Side-chain replacements in a nanobody against a Pseudomonadota HRDC domain-containing protein

Target, the HRDC domain-containing protein: MSRRQAGHFDDPDSERLWEALRSCRRRIAEEQGVPPYVIFHDTTLMAMVEARPRSLSEMSGISGVGARKLELYGGEFIAAIAEHEIGYEDPP

Starting binder, a nanobody of 125 residues: QVQLQESGGGLVQAGGSLRLSCAASGRISSDYIMGWFRKAPGKEREFVAAIDLRTGSTYYADSVKGRFAFSRDNAKNTVYLQMNSLKPEDTAVYYCVAKYLPGDPRLYAEPPRYWGQGTQVTVSS

This is the structural model for those sequences.
Amino acid sequence: MSRRQAGHFDDPDSERLWEALRSCRRRIAEEQGVPPYVIFHDTTLMAMVEARPRSLSEMSGISGVGARKLELYGGEFIAAIAEHEIGYEDPP
Amino acid sequence: QVQLQESGGGLVQAGGSLRLSCAASGRISSDYIMGWFRKAPGKEREFVAAIDLRTGSTYYADSVKGRFAFSRDNAKNTVYLQMNSLKPEDTAVYYCVAKYLPGDPRLYAEPPRYWGQGTQVTVSS
């Protein structure tokens, strides 16, 4: 599967996770009064969708996640991923 | 195939406590995330809490943080949600969920997710 620029994924679940991470970024950026790219660039969020890190250690391996951004934001984005994984789909 | 059985719901006065249990039958391993979400009439389904069984990390919705806490009994394949300082707004059917988290998520388009039947929690004022 090709995971492409422009923030789109062919897989609907990945597309929903992408939107969730963008929402998480937007909320933090608004709270801090900065543009969203100051938190993380789109390409960094796309890499999170592909890797779905479950720990700070795994998050640190994502391109665009340096030590300072990991400390400031890593936990919140890991939490957003966990929330997506457990609570997105409706029961059958 | 995994089956989830919730228990521990009931009626409680505001400020009270309940402990929900979710027992899994079938193959549950450290490769799963387990959690709870809730559905109240007329409201959208809401994430409550999750625990990543591999890392041990716990996650909570802002609305329950500080009041709800996970624990688990690996020998019984069971997770618990301790709910303290309950409010009428916590009234809902609570569903246990388990989802397989693959080691390489790029190898799975849609890993299996399992749901319980739900347990009613009612908090009276």
């Amino acid at each position: 599967m090709s995971r492409r620029q422009a923030g789109h994924f062919d897989d609907p679940d990945s597309e929903r996770l992408w939107e969730a991470l963008r929402s998480c970024r937007r909320r933090i950026a608004e709270e801090q009064g900065v543009p969203p790219y100051v938190i993380f660039h789109d390409t960094t969020l796309m890499a999170m969708v592909e890797a779905r890190p479950r720990s700070l250690s795994e998050m640190s391996g994502i391109s665009g996640v340096g030590a300072r951004k990991l400390e400031l934001y890593g936990g919140e984005f890991i939490a957003a991923i966990a929330e997506h994984e457990i609570g997105y789909e409706d029961p059958p | 195939q995994v089956q989830l059985q919730e228990s521990g719901g009931g009626l409680v006065q505001a400020g009270g406590s309940l402990r929900l249990s979710c027992a899994a039958s079938g193959r549950i391993s450290s490769d799963y995330i387990m959690g709870w979400f809730r559905k109240a009439p007329g409201k959208e389904r809401e994430f409550v809490a999750a625990i990543d069984l591999r890392t041990g990390s716990t996650y909570y919705a802002d609305s329950v943080k500080g009041r709800f806490a996970f624990s688990r009994d690996n020998a019984k394949n069971t997770v618990y949600l301790q709910m303290n300082s309950l409010k009428p707004e916590d009234t809902a059917v609570y569903y246990c969920v388990a989802k397989y988290l693959p080691g390489d998520p790029r190898l799975y388009a849609e890993p299996p997710r399992y749901w319980g039947q739900g347990t009613q929690v009612t908090v009276s004022s």

The site centres on the target's helical stretch from I78 to G87, together with the loop around R54 and the tail from Y88 onward. At the start, binder I33, F47 and V97 surround target I86, and binder Y59 lies across target I78, A79 and A82. Salt bridges join binder R54 to target E58, binder K99 to target E85, and binder R113 to target E89.

All structures and effects described here come from modelling, and none has been checked by experiment. Numbering runs sequentially along each chain and follows no antibody scheme. Every replacement is in the binder, and each mutant is compared with the parent sequence, meaning the best design up to that point.

The first mutant combines P105M and R113M in CDR3, and its predicted affinity is much lower. In the parent, P105 rests against target A51 and R52, while R113 bonds to the backbone of target E85 and pairs with E89. Methionine can supply neither polar interaction, and it also loosens the loop where proline restrained it. The model cannot place this mutant reliably, and either replacement could be responsible.

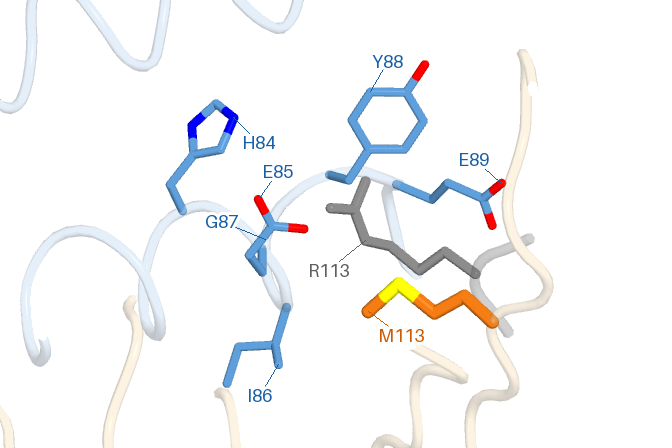
R113M beside target H84 to E89, with the old side chain in gray, the new one in orange and target residues in blue. Only one of the repeated predictions is pictured each time, with dashes for its possible hydrogen bonds; the description keeps to bonds found in a majority of the models.

D31Y, I33F, K99N and E110N together have a strongly negative predicted effect, leaving no dependable binding geometry. D31 and E110 have little contact to lose. I33, however, sits against target A82 and I86, where a phenyl ring may be too bulky, and asparagine lacks the reach and charge that K99 offers target E85. These two are plausible causes, though neither is isolated.

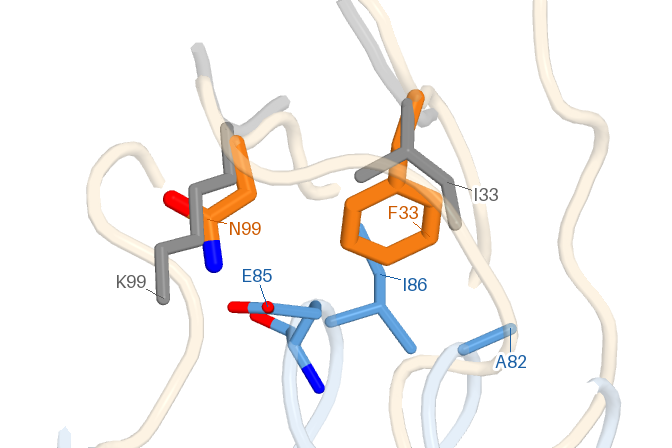
K99N and I33F near target A82, E85 and I86, with the mutant laid onto the parent's pose.

The combination of D52Y, Y59A, P102S and P111R is expected to enhance affinity, and it becomes the parent sequence. In CDR2, D52 only grazes target R54, whereas Y52 lies against R54 and A82 and hydrogen-bonds to the A82 backbone. A59 retains contact with target A79 but gives up I78 and A82, possibly making room for the new ring. Binder T55 and S57 gain hydrogen bonds to the target R54 backbone, while K99 loses its salt bridge. S102 and R111 contribute little direct contact here, so the CDR2 rearrangement is the likeliest explanation.

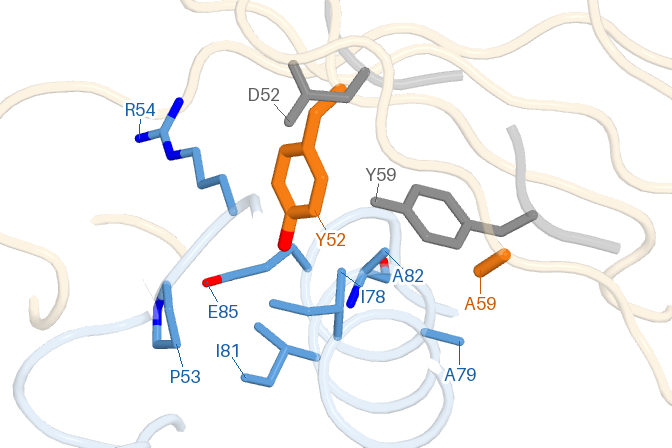
D52Y and Y59A among target R54, I78, A79, A82 and E85.

Predicted affinity is lower with Y52D and T55G. The restored aspartate forms a salt bridge with target R54 but loses the tyrosine's hold on A82. Glycine gives up the contacts of T55 with target R54 and S55, and the hydrogen bond from binder S57 disappears too. The new charge pair apparently does not cover these losses.

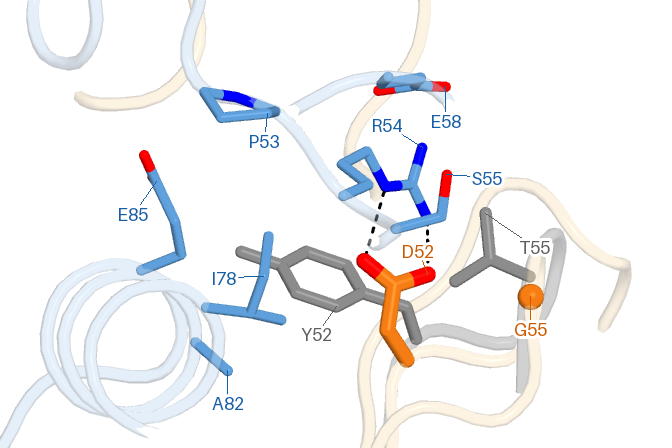
Y52D and T55G with target R54, S55, E58 and A82.

Reverting both CDR2 positions, with Y52D and A59Y, is expected to reduce affinity sharply, and the model finds no trustworthy arrangement. The contacts of Y52 with target R54 and A82 are given up, and a large ring returns beside target A79. Since S102 and R111 remain, those two seem unable to deliver the earlier gain by themselves.

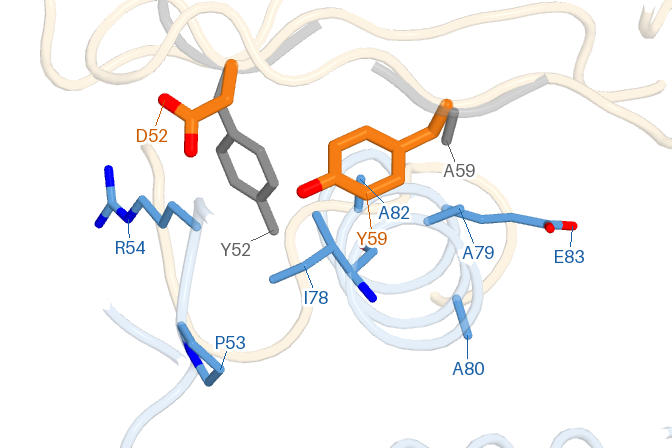
Y52D and A59Y near target R54, I78, A79 and A82, with the mutant laid onto the parent's pose.

For M34V with Y52N, the predicted effect is strongly negative. M34 in CDR1 only brushes target I86, and valine loses even that. N52 scarcely reaches target R54 and no longer holds A82. The binder shifts position, separating its A50 from target I86 and its R54 from target E58, which suggests that a local loss can unsettle the wider interface.

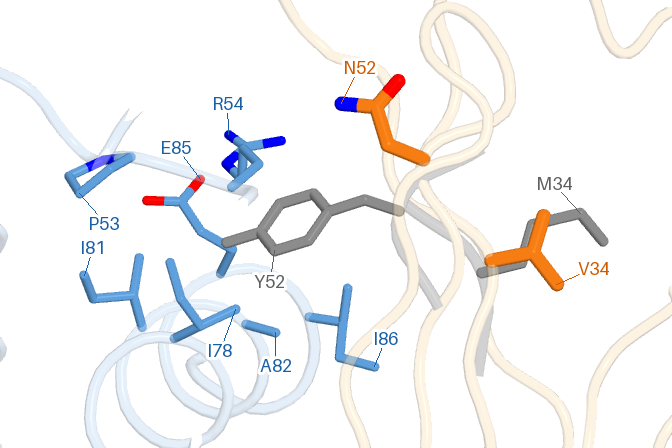
Y52N and M34V with target R54, A82, E85 and I86.

Y52D paired with E110L gives much lower predicted affinity and no reliable docked structure. E110 in CDR3 has no lasting contact with the target, so the removal of the tyrosine from target R54 and A82 is the more evident cause. An effect of leucine on the loop's shape remains possible.

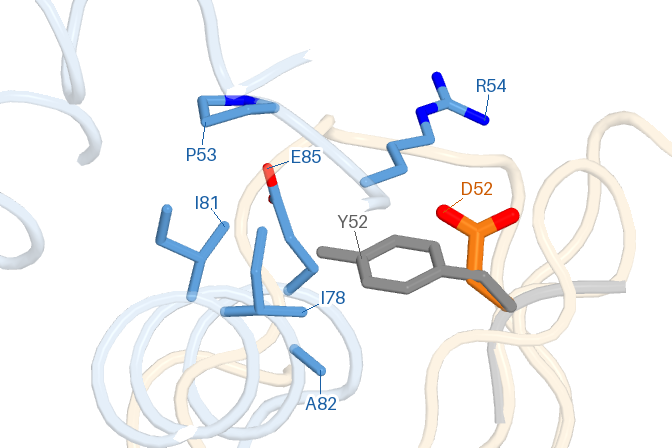
Y52D near target R54, A82 and E85, with the mutant laid onto the parent's pose.

Y52R and Y108M are expected to reduce affinity greatly. R52 in the binder hydrogen-bonds to the backbone of target R54 and pairs with E85, but it leaves A82 and brings a positive charge close to target R54. In CDR3, the contact of Y108 with target E85 dwindles to a glancing one with methionine. Binder R54 loses its salt bridge and T55 its hydrogen bond, so the new polar contacts appear to come at the expense of the overall fit.

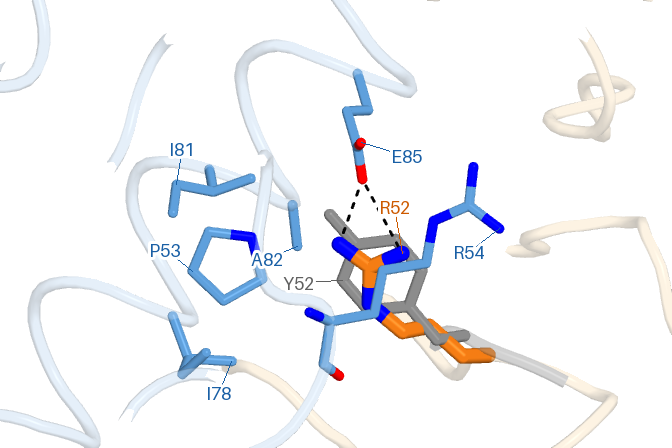
Y52R among target P53, R54, A82 and E85.

The mutant carrying Y52V, V97T, L101E and Y108H has a strongly negative predicted effect, and its placement is unresolved. Valine lacks the tyrosine's reach and hydroxyl, threonine puts a polar group by target I86, and glutamate replaces a leucine lying against the acidic target E85. Histidine also changes the ring that meets E85. Any of these could contribute.

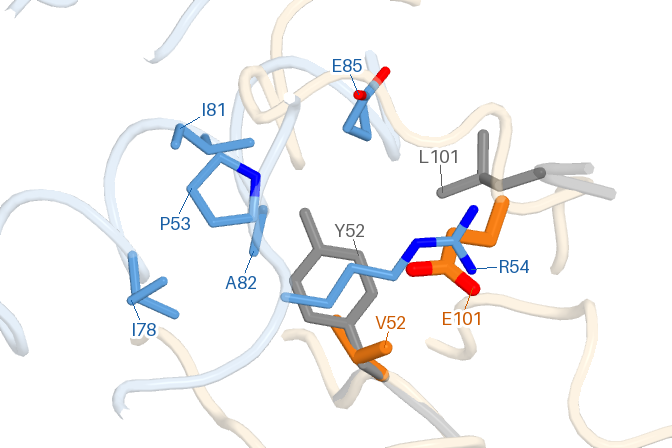
Y52V and L101E near target R54, A82 and E85, with the mutant laid onto the parent's pose.

With L53W and A109K, predicted affinity is higher, and both replacements are carried forward. Position 53 in CDR2 stays clear of the target, and K109 in CDR3 loses the contact that alanine makes with target D13. Elsewhere, binder S30 gains a backbone hydrogen bond to target R54, L101 trades its own such bond for close contact with R54, and K99 meets target I86. The contacts do not clearly explain the gain, which may come from adjusted loop shapes.

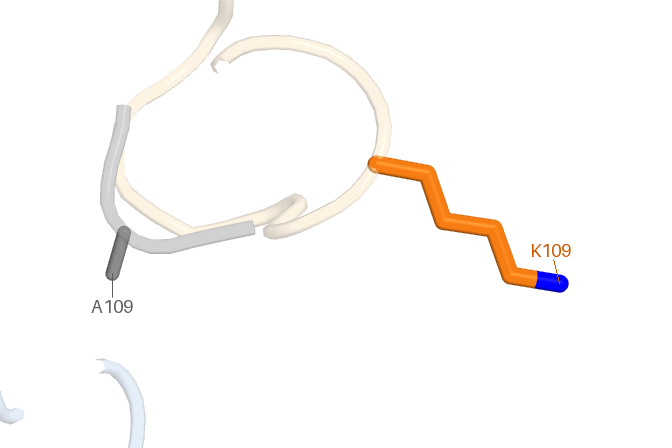
A109K, with the old binder laid onto the new pose and no target residue near enough to draw.

The single replacement S57F has a positive predicted effect and joins the parent sequence. Serine at this CDR2 position hydrogen-bonds to the backbone of target R54, whereas phenylalanine spreads over target G75, I78 and A79. Glycine and alanine leave a flat, exposed stretch of helix that suits an aromatic ring. Covering this nonpolar patch, part of which Y59 originally occupied, seems worth more than the hydrogen bond.

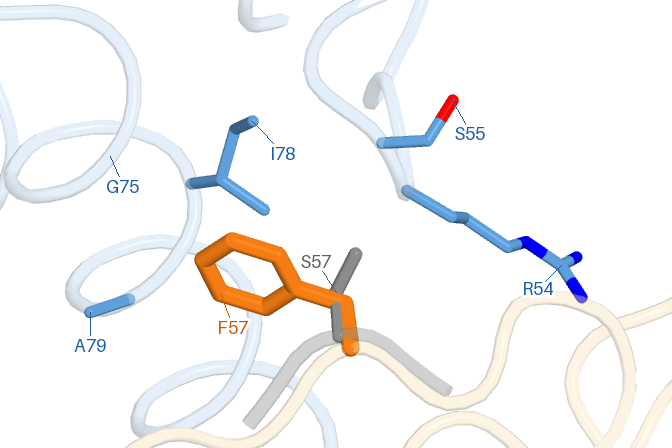
S57F with target R54, S55, G75, I78 and A79.

L101W alone is expected to reduce affinity substantially. Tryptophan touches target R54 and E85, just as leucine does, but binder A50 parts from target I86, binder R54 from target E58, and F57 from target G75. The larger ring probably wedges the binder away from its other contacts.

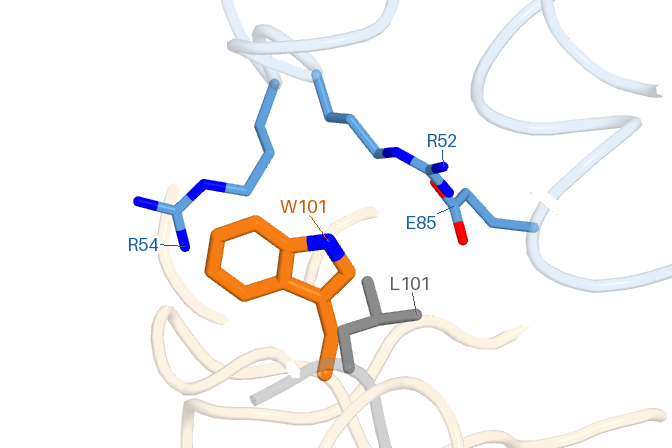
L101W beside target R52, R54 and E85.

Predicted affinity is far lower for S30Y, D31Q, P105W and Y108F, and the model settles on no convincing complex. S30 and D31 lie at the fringe near target R54. P105 meets target D13 and R52, where tryptophan adds much bulk and removes a backbone restraint, and Y108, which lies against target D90 and P91, loses its hydroxyl. The individual effects cannot be separated.

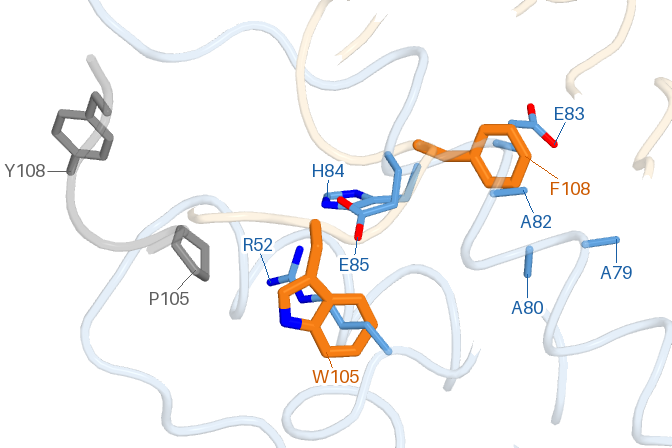
P105W and Y108F with target R52 and A79 to E85, the mutant being laid onto the parent's pose.

Y52N on its own has a strongly negative predicted effect. Asparagine still touches target R54, but the contact with A82 and the hydrogen bond to its backbone are gone. Binder D31 gains a salt bridge with target R54, while P105 leaves target D13. This mutant isolates position 52 and suggests that a short polar side chain cannot span the gap that tyrosine fills.

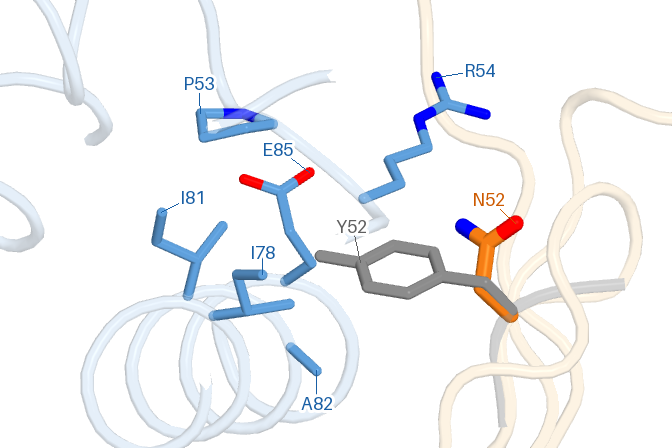
Y52N among target P53, R54, I78, A82 and E85.

L101M is expected to reduce affinity, though less severely than L101W. Methionine keeps the contacts with target R54 and E85, yet binder A50 again leaves target I86, and Y52 loses its hydrogen bond to target A82. Taken with the tryptophan result, this suggests that the compact, branched shape of leucine matters more than hydrophobicity alone.

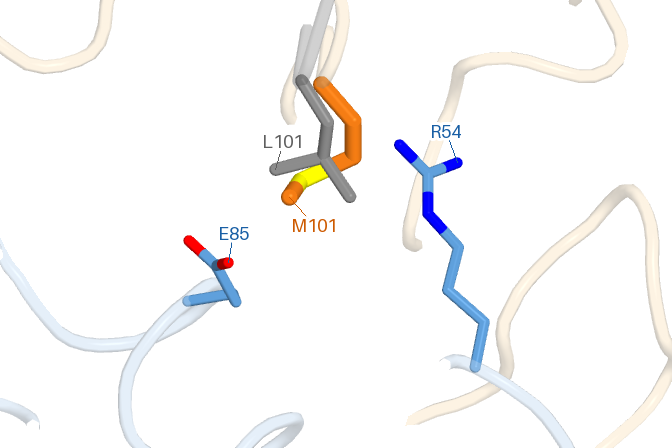
L101M beside target R54 and E85.

K99S gives much lower predicted affinity, with no well-defined complex. In the parent, this CDR3 lysine lies along target E85 and I86 and hydrogen-bonds to the backbones of E85 and Y88. Serine is presumably too short to do either, a shortcoming it shares with the asparagine tried earlier.

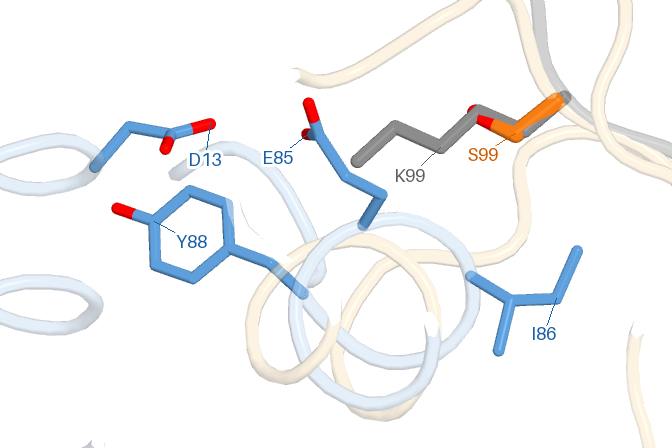
K99S near target D13, E85, I86 and Y88, with the mutant laid onto the parent's pose.

The predicted effect of Y52K with R113N is strongly negative, and the binder's position is uncertain. Lysine replaces the ring between target R54 and A82 with a flexible chain whose charge may repel R54. Asparagine probably cannot reproduce the bonds of R113 to the backbones of target I86 and G87, and it has no charge to pair with E89.

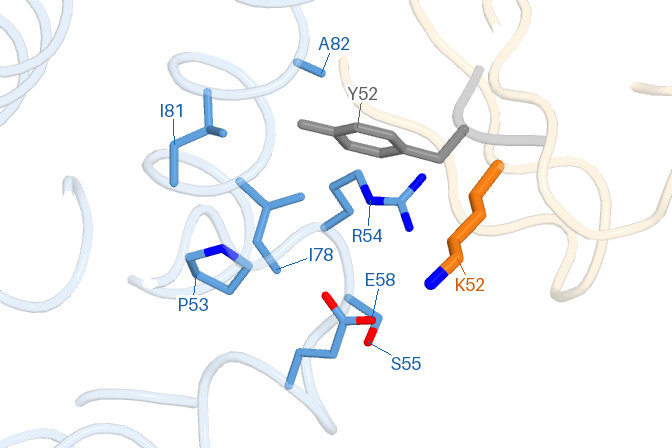
Y52K with target R54, S55, E58, I78 and A82.

M34L, A50I, Y52I and F57Y together are expected to reduce affinity greatly, and the model offers no reliable placement. M34 is only marginally involved, but isoleucine may crowd target I86 where A50 fits, and I52 cannot make the tyrosine's hydrogen bond to target A82. Y57 adds a hydroxyl by the nonpolar target G75, I78 and A79. The loss cannot be assigned to any one of them.

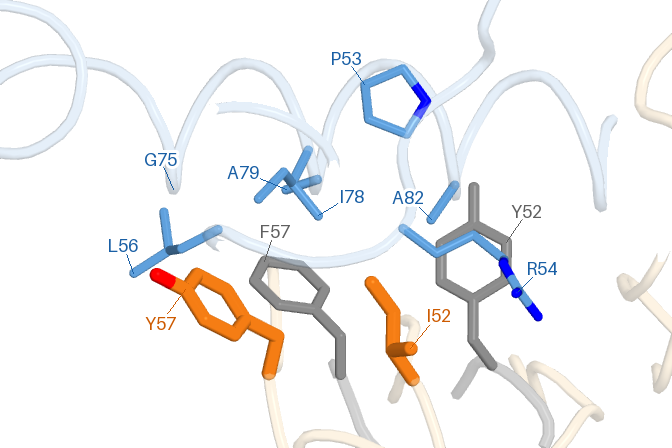
F57Y and Y52I with target R54, G75, I78, A79 and A82.

The best design overall is the S57F mutant, which carries D52Y, L53W, S57F, Y59A, P102S, A109K and P111R relative to the start. Its predicted affinity is much higher than that of the starting binder, and its interface is modelled with confidence.

Final binder: QVQLQESGGGLVQAGGSLRLSCAASGRISSDYIMGWFRKAPGKEREFVAAIYWRTGFTAYADSVKGRFAFSRDNAKNTVYLQMNSLKPEDTAVYYCVAKYLSGDPRLYKERPRYWGQGTQVTVSS

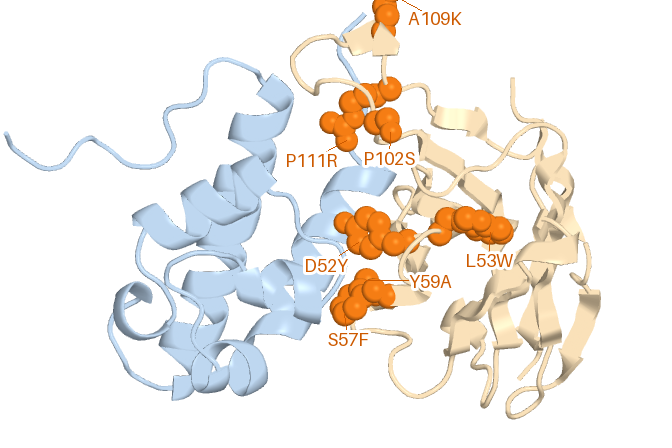
The whole final complex, with the target in pale blue, the binder in pale orange and side chains that differ from the start as orange spheres.

The predictions favor a binder that covers the target's helix with well-fitted nonpolar and aromatic side chains. Single replacements give the firmest support: tyrosine at 52 to bridge target R54 and A82 and bond to the A82 backbone, phenylalanine at 57 over target G75, I78 and A79, leucine at 101 against target R54 and E85, and lysine at 99 to reach the backbones of target E85 and Y88. Binder I33, F37, F47, A50 and V97 enclose target I86, and the small A59 sits by target A79, although these positions are not tested individually.

Around this core, the final model favors positive side chains facing the target's acidic residues. Binder R54 pairs with E58, R113 with E89, and R111, which at first has no lasting contact, with D13 and E85. Binder T55 adds a hydrogen bond to the target R54 backbone. The predictions argue against giving up the tyrosine at 52, even for a new salt bridge, against shortening K99, and against a bulkier or more flexible side chain at 101. They also counsel caution with P105 and R113, whose replacements appear only in combinations with much lower predicted affinity.